# Fitting a nanobody to an Ltp-like domain

A tyrosine in a loop of the target meets both CDR1 and CDR2 of the starting nanobody. That target is the putative host cell surface-exposed lipoprotein Ltp-like HTH region domain-containing protein from Microlunatus sp. Gsoil 973, possibly just one domain of it. All structures and outcomes here are a model's plausible estimates, not measurements.

Target: MGGMSKKGLIDQLSSPYGEGFDRADAKFAVNHITVNWNHQAALSAESYLEMGGMSESALIDQLHSPYGEQFTLKQARYGAHYAYTHH

Starting nanobody: QVQLQESGGGLVQAGGSLRLSCAASGSTSGIRSVTWYRQAPGKQREWVATMYGDGSTNYASSVEGRFTLSRDNAKNTVYLQMNSLKPEDTAVYYCNLKKFAEHYWGQGTQVTVSS

Modelled complex:
């Protein structure tokens, strides 16, 4: 089980294939919880490394991509580096 | 909710080619990316290549220039064209599909490259 980015959580909550909440309500809810998004990125990176070994640069790409995990680039770099050095 | 079937594996001589398929069925809307992994006997599973929803691709350095991803959206299928195969490419190849936060796995297809 990996972490989830802010955008990923909003998408999951507001998707008709997810929870189906109105997008404005999903944004409101997610913006009013306290979350360490760097820690979420690290959890997500660790989950990918459990799926299979991959380069740190490929891991950053997977975490950052709008079609991957949708972390900010700063969060993706943090999470990938953490997972790669603490595996 | 989503089922994946890999196919196209087999036995091939070094220097040869194979084309793997990863066909998705079920609830296939919202697919974010499709990834190939491989696992050789006695080794950890390793990432091979990813195709993202916008069609962009990323490859492991060990296969870049030899392997090419493509897709047929009408068939919900991603292909891995493997050229210039080497004995070290011998492995079970697994397809992984990301739909939102969820990952779905196929059962794998064996690729064996003889010298």
């Amino acid at each position: 089980m990996g972490g989830m980015s802010k955008k990923g959580l909003i998408d999951q909550l507001s998707s008709p294939y997810g929870e189906g909440f109105d997008r404005a309500d999903a944004k409101f809810a997610v913006n009013h919880i306290t979350v360490n998004w760097n820690h979420q990125a690290a959890l997500s990176a660790e989950s990918y490394l459990e799926m299979g070994g991959m380069s740190e640069s490929a891991l950053i790409d997977q975490l950052h991509s709008p079609y991957g995990e949708q972390f900010t680039l700063k969060q993706a770099r943090y999470g990938a580096h953490y997972a790669y050095t603490h595996h | 909710q989503v089922q994946l079937q890999e196919s196209g594996g087999g036995l091939v001589q070094a220097g040869g080619s194979l084309r793997l398929s990863c066909a998705a069925s079920g609830s296939t809307s919202g697919i974010r990316s499709v990834t190939w992994y491989r696992q050789a006997p006695g080794k950890q599973r390793e990432w091979v290549a990813t195709m993202y929803g916008d069609g962009s691709t990323n490859y492991a350095s060990s296969v870049e220039g030899r392997f090419t991803l493509s897709r047929d959206n009408a068939k919900n299928t991603v292909y891995l064209q493997m050229n210039s195969l080497k004995p070290e490419d011998t492995a079970v190849y697994y397809c992984n599909l990301k739909k939102f936060a969820e990952h779905y796995w196929g059962q794998g297809t064996q690729v064996t490259v003889s010298s």

Numbering is sequential along each chain and follows no antibody scheme. Mutations are always in the binder, and each design is built on and compared with the current lead.

## The target loop from S65 to E69

Design 1. Binder K98, in CDR3, rests against target G68 and forms a salt bridge with E69. What does K98->F do?

Result: Predicted affinity increases, and this design becomes the current lead. F98 packs against both target residues, binder R32 gains a hydrogen bond to the target G68 backbone, and binder F100 reaches target Q12. Glycine leaves its backbone exposed, and covering it with a flat, nonpolar ring may be worth more than the salt bridge.

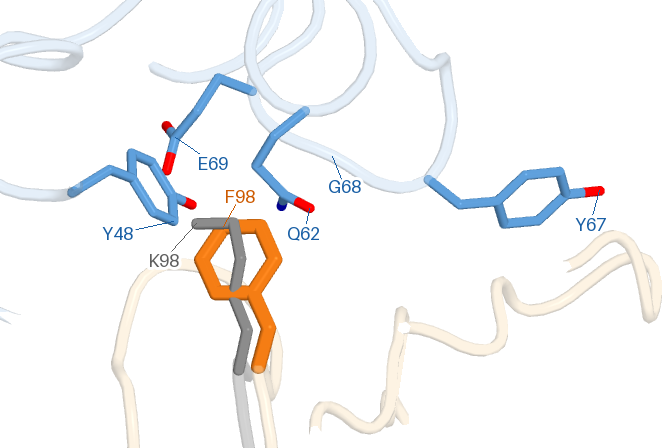
K98->F beside target Y67, G68 and E69, with the old side chain gray, the new one orange and target residues blue. Dashes in these pictures mark polar contacts in a single prediction; a bond that most other predictions lack is treated as absent in the text.

Design 2. Binder S29 grazes target Y17, Y52 hydrogen-bonds to target Q62 and lies against S65 and Y67, F98 covers target G68 and E69, and H103 contacts target Y48 and M51. How do S29->N, Y52->W, F98->T and H103->I fare together?

Result: Predicted affinity decreases sharply. The model cannot place the binder reliably, so there are no new contacts to read. Several parts of the interface change at once, and no single mutation can be blamed.

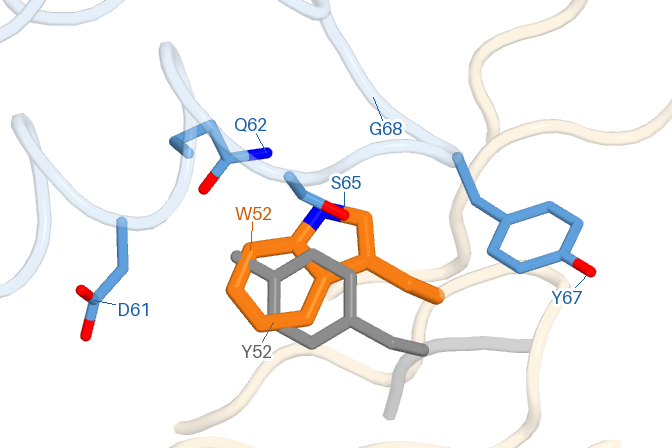
Y52->W with target D61, Q62, S65, Y67 and G68.

Design 3. Binder S56, in CDR2, has no lasting contact with the target. Does S56->R matter?

Result: It is predicted to be harmless, with no clear gain, and is not kept. R56 only brushes target D61 and S65, forming no salt bridge. Binder W47 and N58 gain contacts while F100 shifts from target D11, Q12 and S15 to Y17, changes that may offset each other.

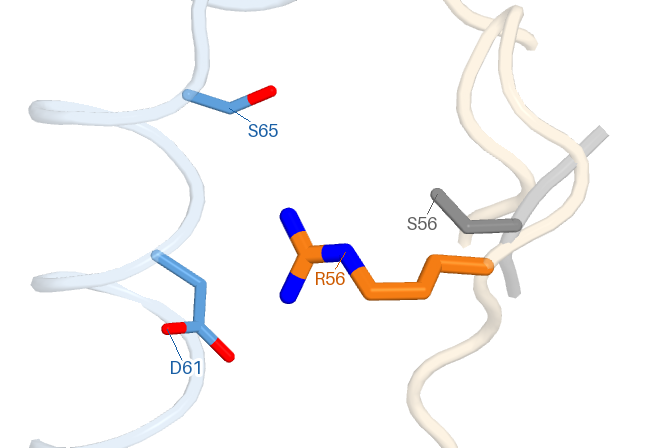
S56->R near target D61 and S65.

## The target surface from M4 to Y17

Design 4. Binder F100 packs against target D11, Q12 and S15. Binder S29 and A101 just reach target Y17 and M4, respectively, and S56 is free. What follows from S29->D, S56->R, F100->L and A101->S?

Result: The set is predicted to be helpful, and all four mutations enter the current lead. L100 keeps the ring's partners, while D29, R56 and S101 touch the target only lightly. Binder W47 gains a backbone hydrogen bond with target G52 and binder N58 packs on target A58, though binder R32 loses its bond to target G68. Leucine may fit this helix surface more comfortably, but its effect is not isolated.

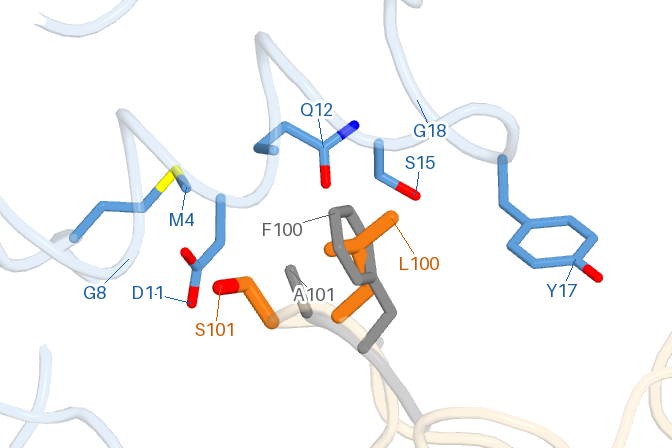
F100->L and A101->S with target M4, G8, D11, Q12, S15 and Y17.

Design 5. Binder K99, in CDR3, skims target Y17. What is the effect of K99->I?

Result: Predicted affinity is essentially unchanged, and the current lead stands. I99 makes no persistent contact, suggesting that the lysine's light touch contributes little.

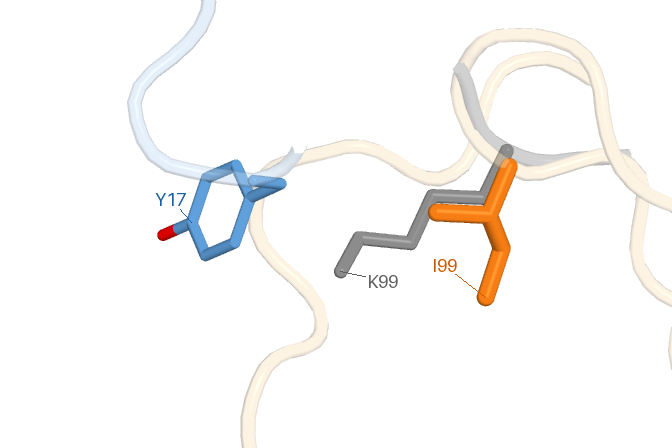
K99->I near target Y17.

Design 6. Binder V34, in CDR1, has no regular partner on the target. What about V34->T?

Result: The mutation is predicted to be harmless, but brings no advantage and is dropped. Threonine resembles valine in shape and likewise stays off the target, which probably explains the indifference.

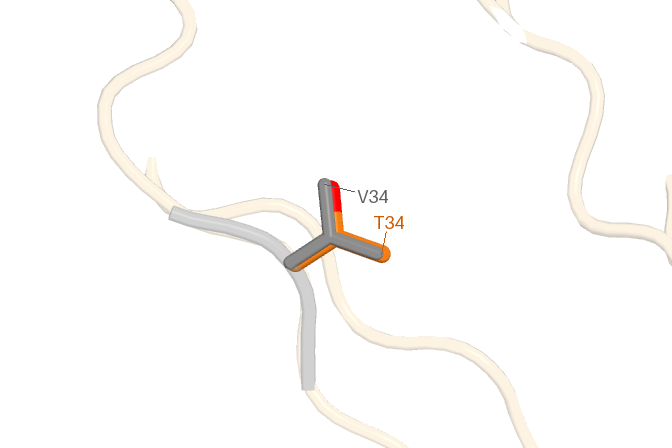
V34->T, with no target residue close enough to be drawn.

## The CDR loops around target Y48, Q62 and Y67

Design 7. Binder N58 packs on target A58 and hydrogen-bonds to D61. In CDR3, F98 covers target G68 and E69, L100 meets target D11, Q12 and S15, and H103 hydrogen-bonds to target Y48. How does the complex respond to N58->D, F98->R, L100->F and H103->F?

Result: A large decrease in predicted affinity rules this design out. R98 gains a salt bridge with target E69 and hydrogen bonds to Y48 and G68, but D58 puts a negative charge beside target D61. F100 moves to target Y17, and F103 cannot hydrogen-bond to target Y48. Binder R32 and Y52 also lose bonds to target D11 and Q62, respectively. Charge repulsion is one plausible cause among several.

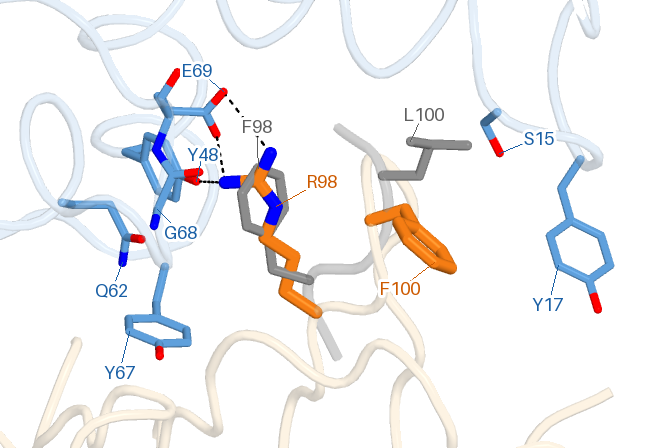
F98->R and L100->F with target S15, Y17, Y48, G68 and E69.

Design 8. Binder D54, in CDR2, lies against target Y67. How does D54->V fare?

Result: This single mutation is predicted to be very harmful and is discarded. No dependable binding arrangement emerges, so contacts cannot explain the loss. Aspartate often supports tight turns, and a branched valine might distort this one.

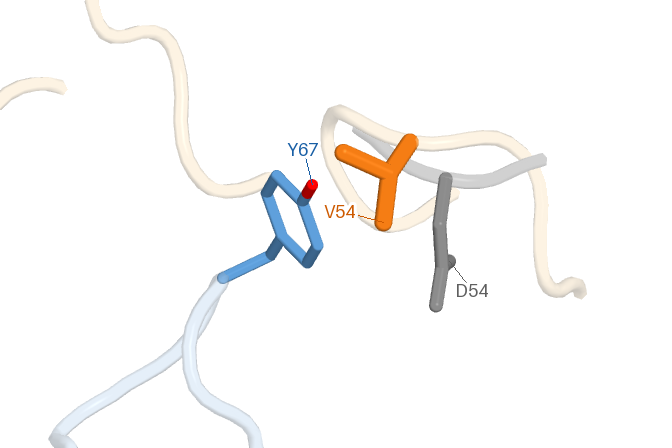
D54->V near target Y67, with the variant laid onto the earlier design's pose.

Design 9. Binder R32 forms a salt bridge with target D11, hydrogen-bonds to the P66 backbone and packs on Y67. Binder S33 grazes target Q62 and Y67, L100 meets target D11, Q12 and S15, and H103 contacts target Y48 and M51. What comes of R32->H, S33->Q, L100->Y and H103->W?

Result: Predicted affinity decreases, so the current lead stays. H32 retains only a faint touch on target Y67, and Y100 packs only on target S15. Q33 hydrogen-bonds to target Q62, W103 preserves the histidine's contacts, and binder S101 and E102 gain hydrogen bonds. These additions apparently fail to make up for the losses, though no one cause is isolated.

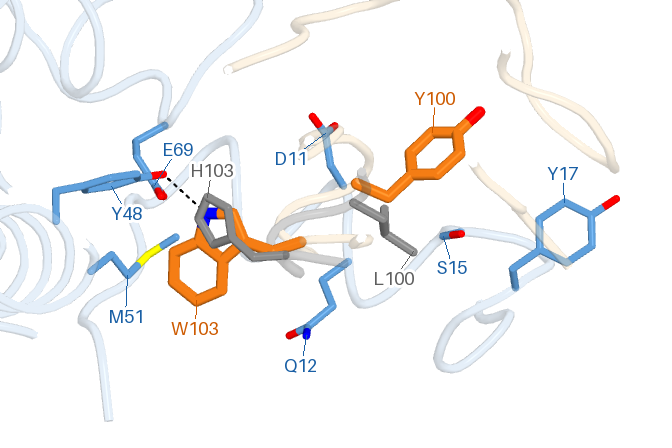
L100->Y and H103->W with target D11, Q12, S15, Y17, Y48 and M51.

Design 10. Binder I31, in CDR1, makes no consistent contact with the target. What happens with I31->P?

Result: Predicted affinity increases, making this the current lead. P31 packs on target Y67 and CDR1 rearranges: binder S27 packs on target Y17, binder D29 hydrogen-bonds to it, and binder S33 hydrogen-bonds to target Q62. Binder R32 gives up target D11, P66 and Y67, so its salt bridge is dispensable in this arrangement. Proline restricts the backbone and may hold the loop in a shape that suits both tyrosines.

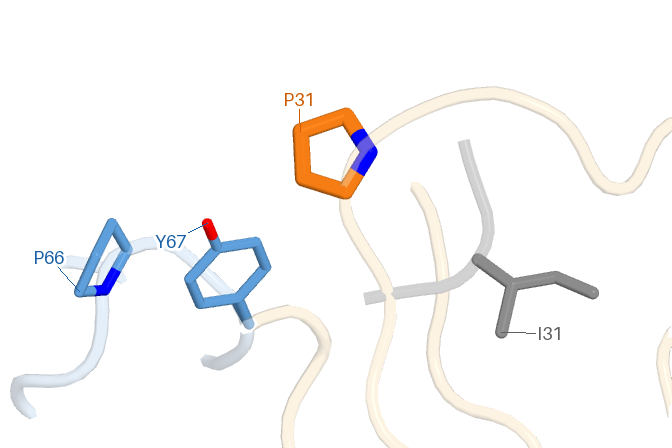
I31->P beside target P66 and Y67, with the old binder laid onto the new pose.

## Target Y17 and the G68–E69 patch

Design 11. Binder D29 hydrogen-bonds to target Y17, F98 covers target G68 and E69, L100 now meets target D11, S15 and Y17, and S101 rests on target M4. What do D29->F, F98->K, L100->F and S101->N do together?

Result: The combination is predicted to be harmful and is set aside. K98 restores the salt bridge with target E69, F100 adds target Q12, and N101 stays on target M4. However, F29 and binder S27 leave target Y17, and binder S33 and H103 lose hydrogen bonds to target Y67 and Y48, respectively. A looser CDR1 and the missing ring at 98 may both contribute.

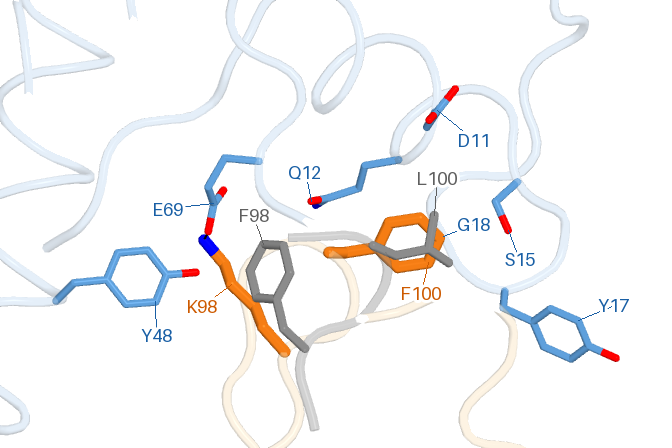
L100->F and F98->K with target D11, Q12, S15, Y17 and E69.

Design 12. Binder D29 both packs against target Y17 and hydrogen-bonds to it. What does D29->G do alone?

Result: Predicted affinity decreases, and D29 is retained. G29 has no stable contact with the target. Losing the carboxylate, a good acceptor for a tyrosine hydroxyl, is the likely cost, perhaps along with added loop flexibility.

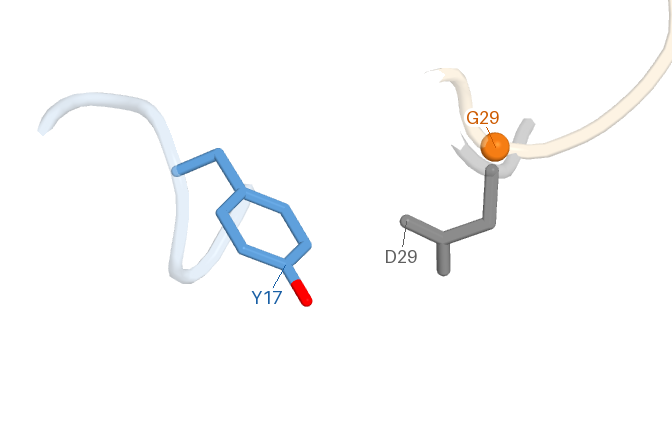
D29->G beside target Y17.

Design 13. Binder F98 lies across target G68 and E69. What does adding a hydroxyl through F98->Y do?

Result: The mutation is predicted to be harmful and is not adopted. Y98 keeps the packing and hydrogen-bonds to target E69, but binder D29 loses its bond to target Y17, and binder S33 loses bonds to target Q62 and Y67. Accommodating the hydroxyl may shift CDR1 out of place.

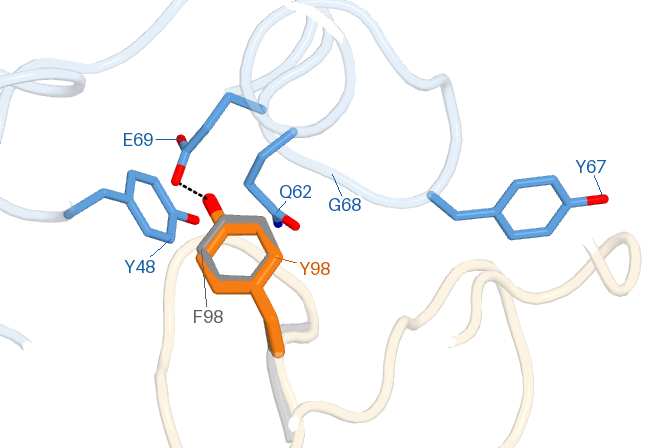
F98->Y with target Y48, Q62, Y67, G68 and E69.

Design 14. Starting again from binder F98 on target G68 and E69, how does F98->W compare?

Result: Predicted affinity decreases steeply, and phenylalanine stays. W98 also keeps the packing and hydrogen-bonds to target E69, yet binder S33 loses its bonds to the target Y67 backbone and binder L100 leaves target D11. The larger ring probably crowds the neighboring contacts apart.

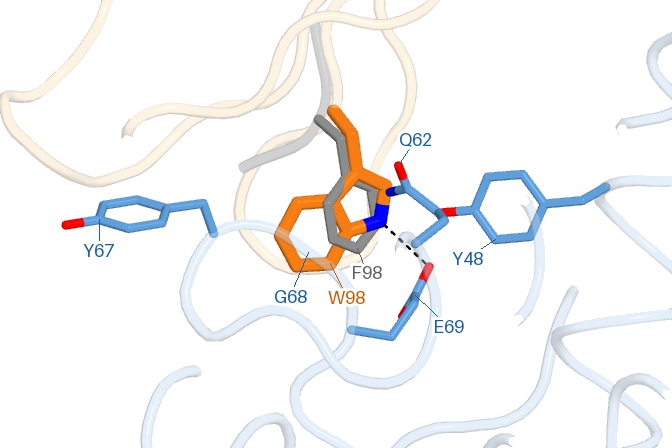
F98->W with target Y48, Q62, Y67, G68 and E69.

Design 15. What if F98->G removes the binder side chain that covers target G68 and E69?

Result: This is predicted to be harmful, leaving the current lead in place. G98 merely brushes target Y48 and Q62. Binder L100 picks up target S44 and S47, while binder S27 and D29 lose contacts with target Y17. The ring seems to fill a space that keeps the binder properly seated.

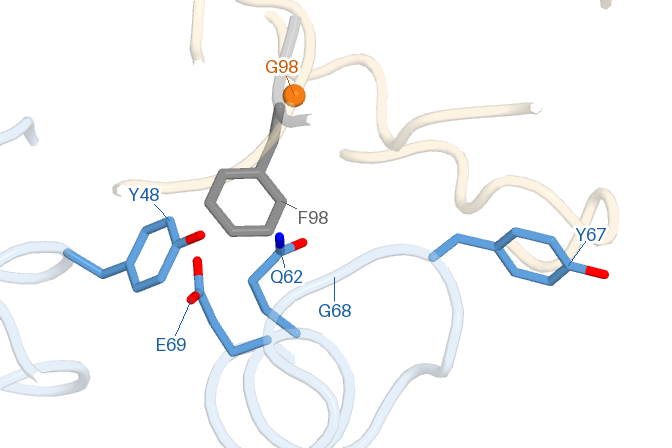
F98->G with target Y48, Q62, Y67, G68 and E69.

## CDR2 and the target helix bearing D61 and Q62

Design 16. Binder Y52 packs on target D61, Q62, S65 and Y67 and hydrogen-bonds to Q62. What is the effect of Y52->R?

Result: Predicted affinity holds about level, and the mutation is not carried forward. R52 keeps target D61 and Q62 and hydrogen-bonds to the A58 backbone, but leaves S65 and Y67. Binder H103 loses its bond to target Y48. A long side chain that still hydrogen-bonds to target Q62 can apparently stand in for tyrosine.

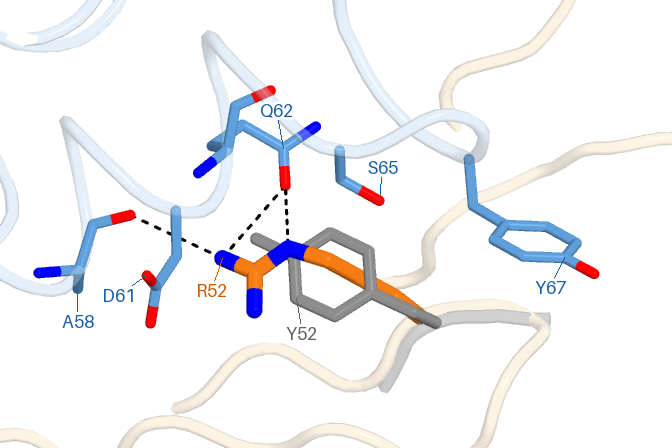
Y52->R with target A58, D61, Q62, S65 and Y67.

Design 17. Binder Y52 and N58 hydrogen-bond to target Q62 and D61, respectively. Binder F98 covers target G68 and E69, and L100 meets target D11, S15 and Y17. How do Y52->F, N58->W, F98->H and L100->N fare?

Result: Predicted affinity decreases, and the design is dropped. W58 keeps a bond to target D61 and H98 gains one to target E69, but F52 loses its hydrogen bonds and N100 falls away from the target. Binder S27, D29 and S33 lose contacts too. These combined losses probably outweigh the gains.

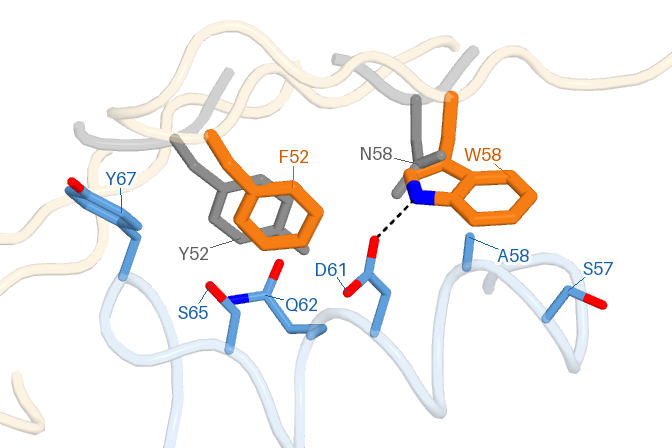
Y52->F and N58->W with target S57, A58, D61, Q62, S65 and Y67.

## The whole interface

The best design overall is design 10, carrying S29->D, I31->P, S56->R, K98->F, F100->L and A101->S. Its predicted affinity is far above that of the start, and its interface is modelled with confidence.

Final nanobody: QVQLQESGGGLVQAGGSLRLSCAASGSTDGPRSVTWYRQAPGKQREWVATMYGDGRTNYASSVEGRFTLSRDNAKNTVYLQMNSLKPEDTAVYYCNLFKLSEHYWGQGTQVTVSS

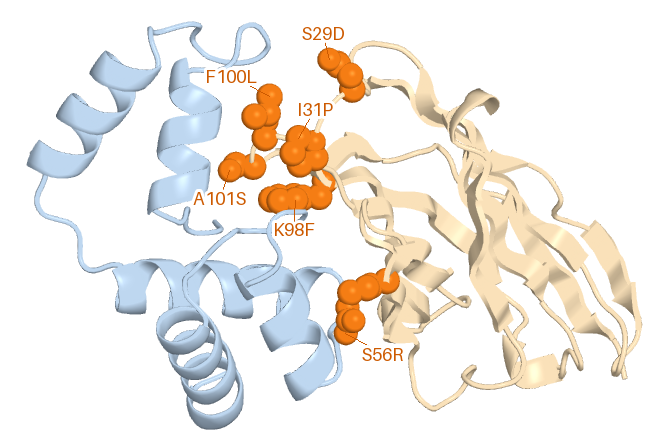
The final complex, with the target pale blue, the binder pale orange and side chains that differ from the start as orange spheres.

The predictions favor phenylalanine at binder 98, over target G68 and E69. Lysine, tyrosine, tryptophan and glycine all fare worse there, even when they bond to E69. In CDR1 they favor proline at 31 against target Y67 and aspartate at 29 bonded to target Y17, with binder S33 holding target Q62 and the Y67 backbone.

In CDR2, the predictions favor keeping D54 and a long hydrogen-bonding side chain, tyrosine or arginine, at 52. Binder N58 on target D61, L100 on target D11, S15 and Y17, and H103 on target Y48 are reasonable to keep, though none is tested alone. The binder's framework residues Y37, R45, W47 and W105, never mutated, cover the target around M51, G52 and M54. Binder positions 34, 56 and 99 appear tolerant of the changes tried.

The predictions argue against valine at binder 54, glycine at 29 and, less certainly, a negative charge facing target D61. Above all, they disfavor gaining a polar bond at 98 at the expense of CDR1's hold on target Y17 and Y67.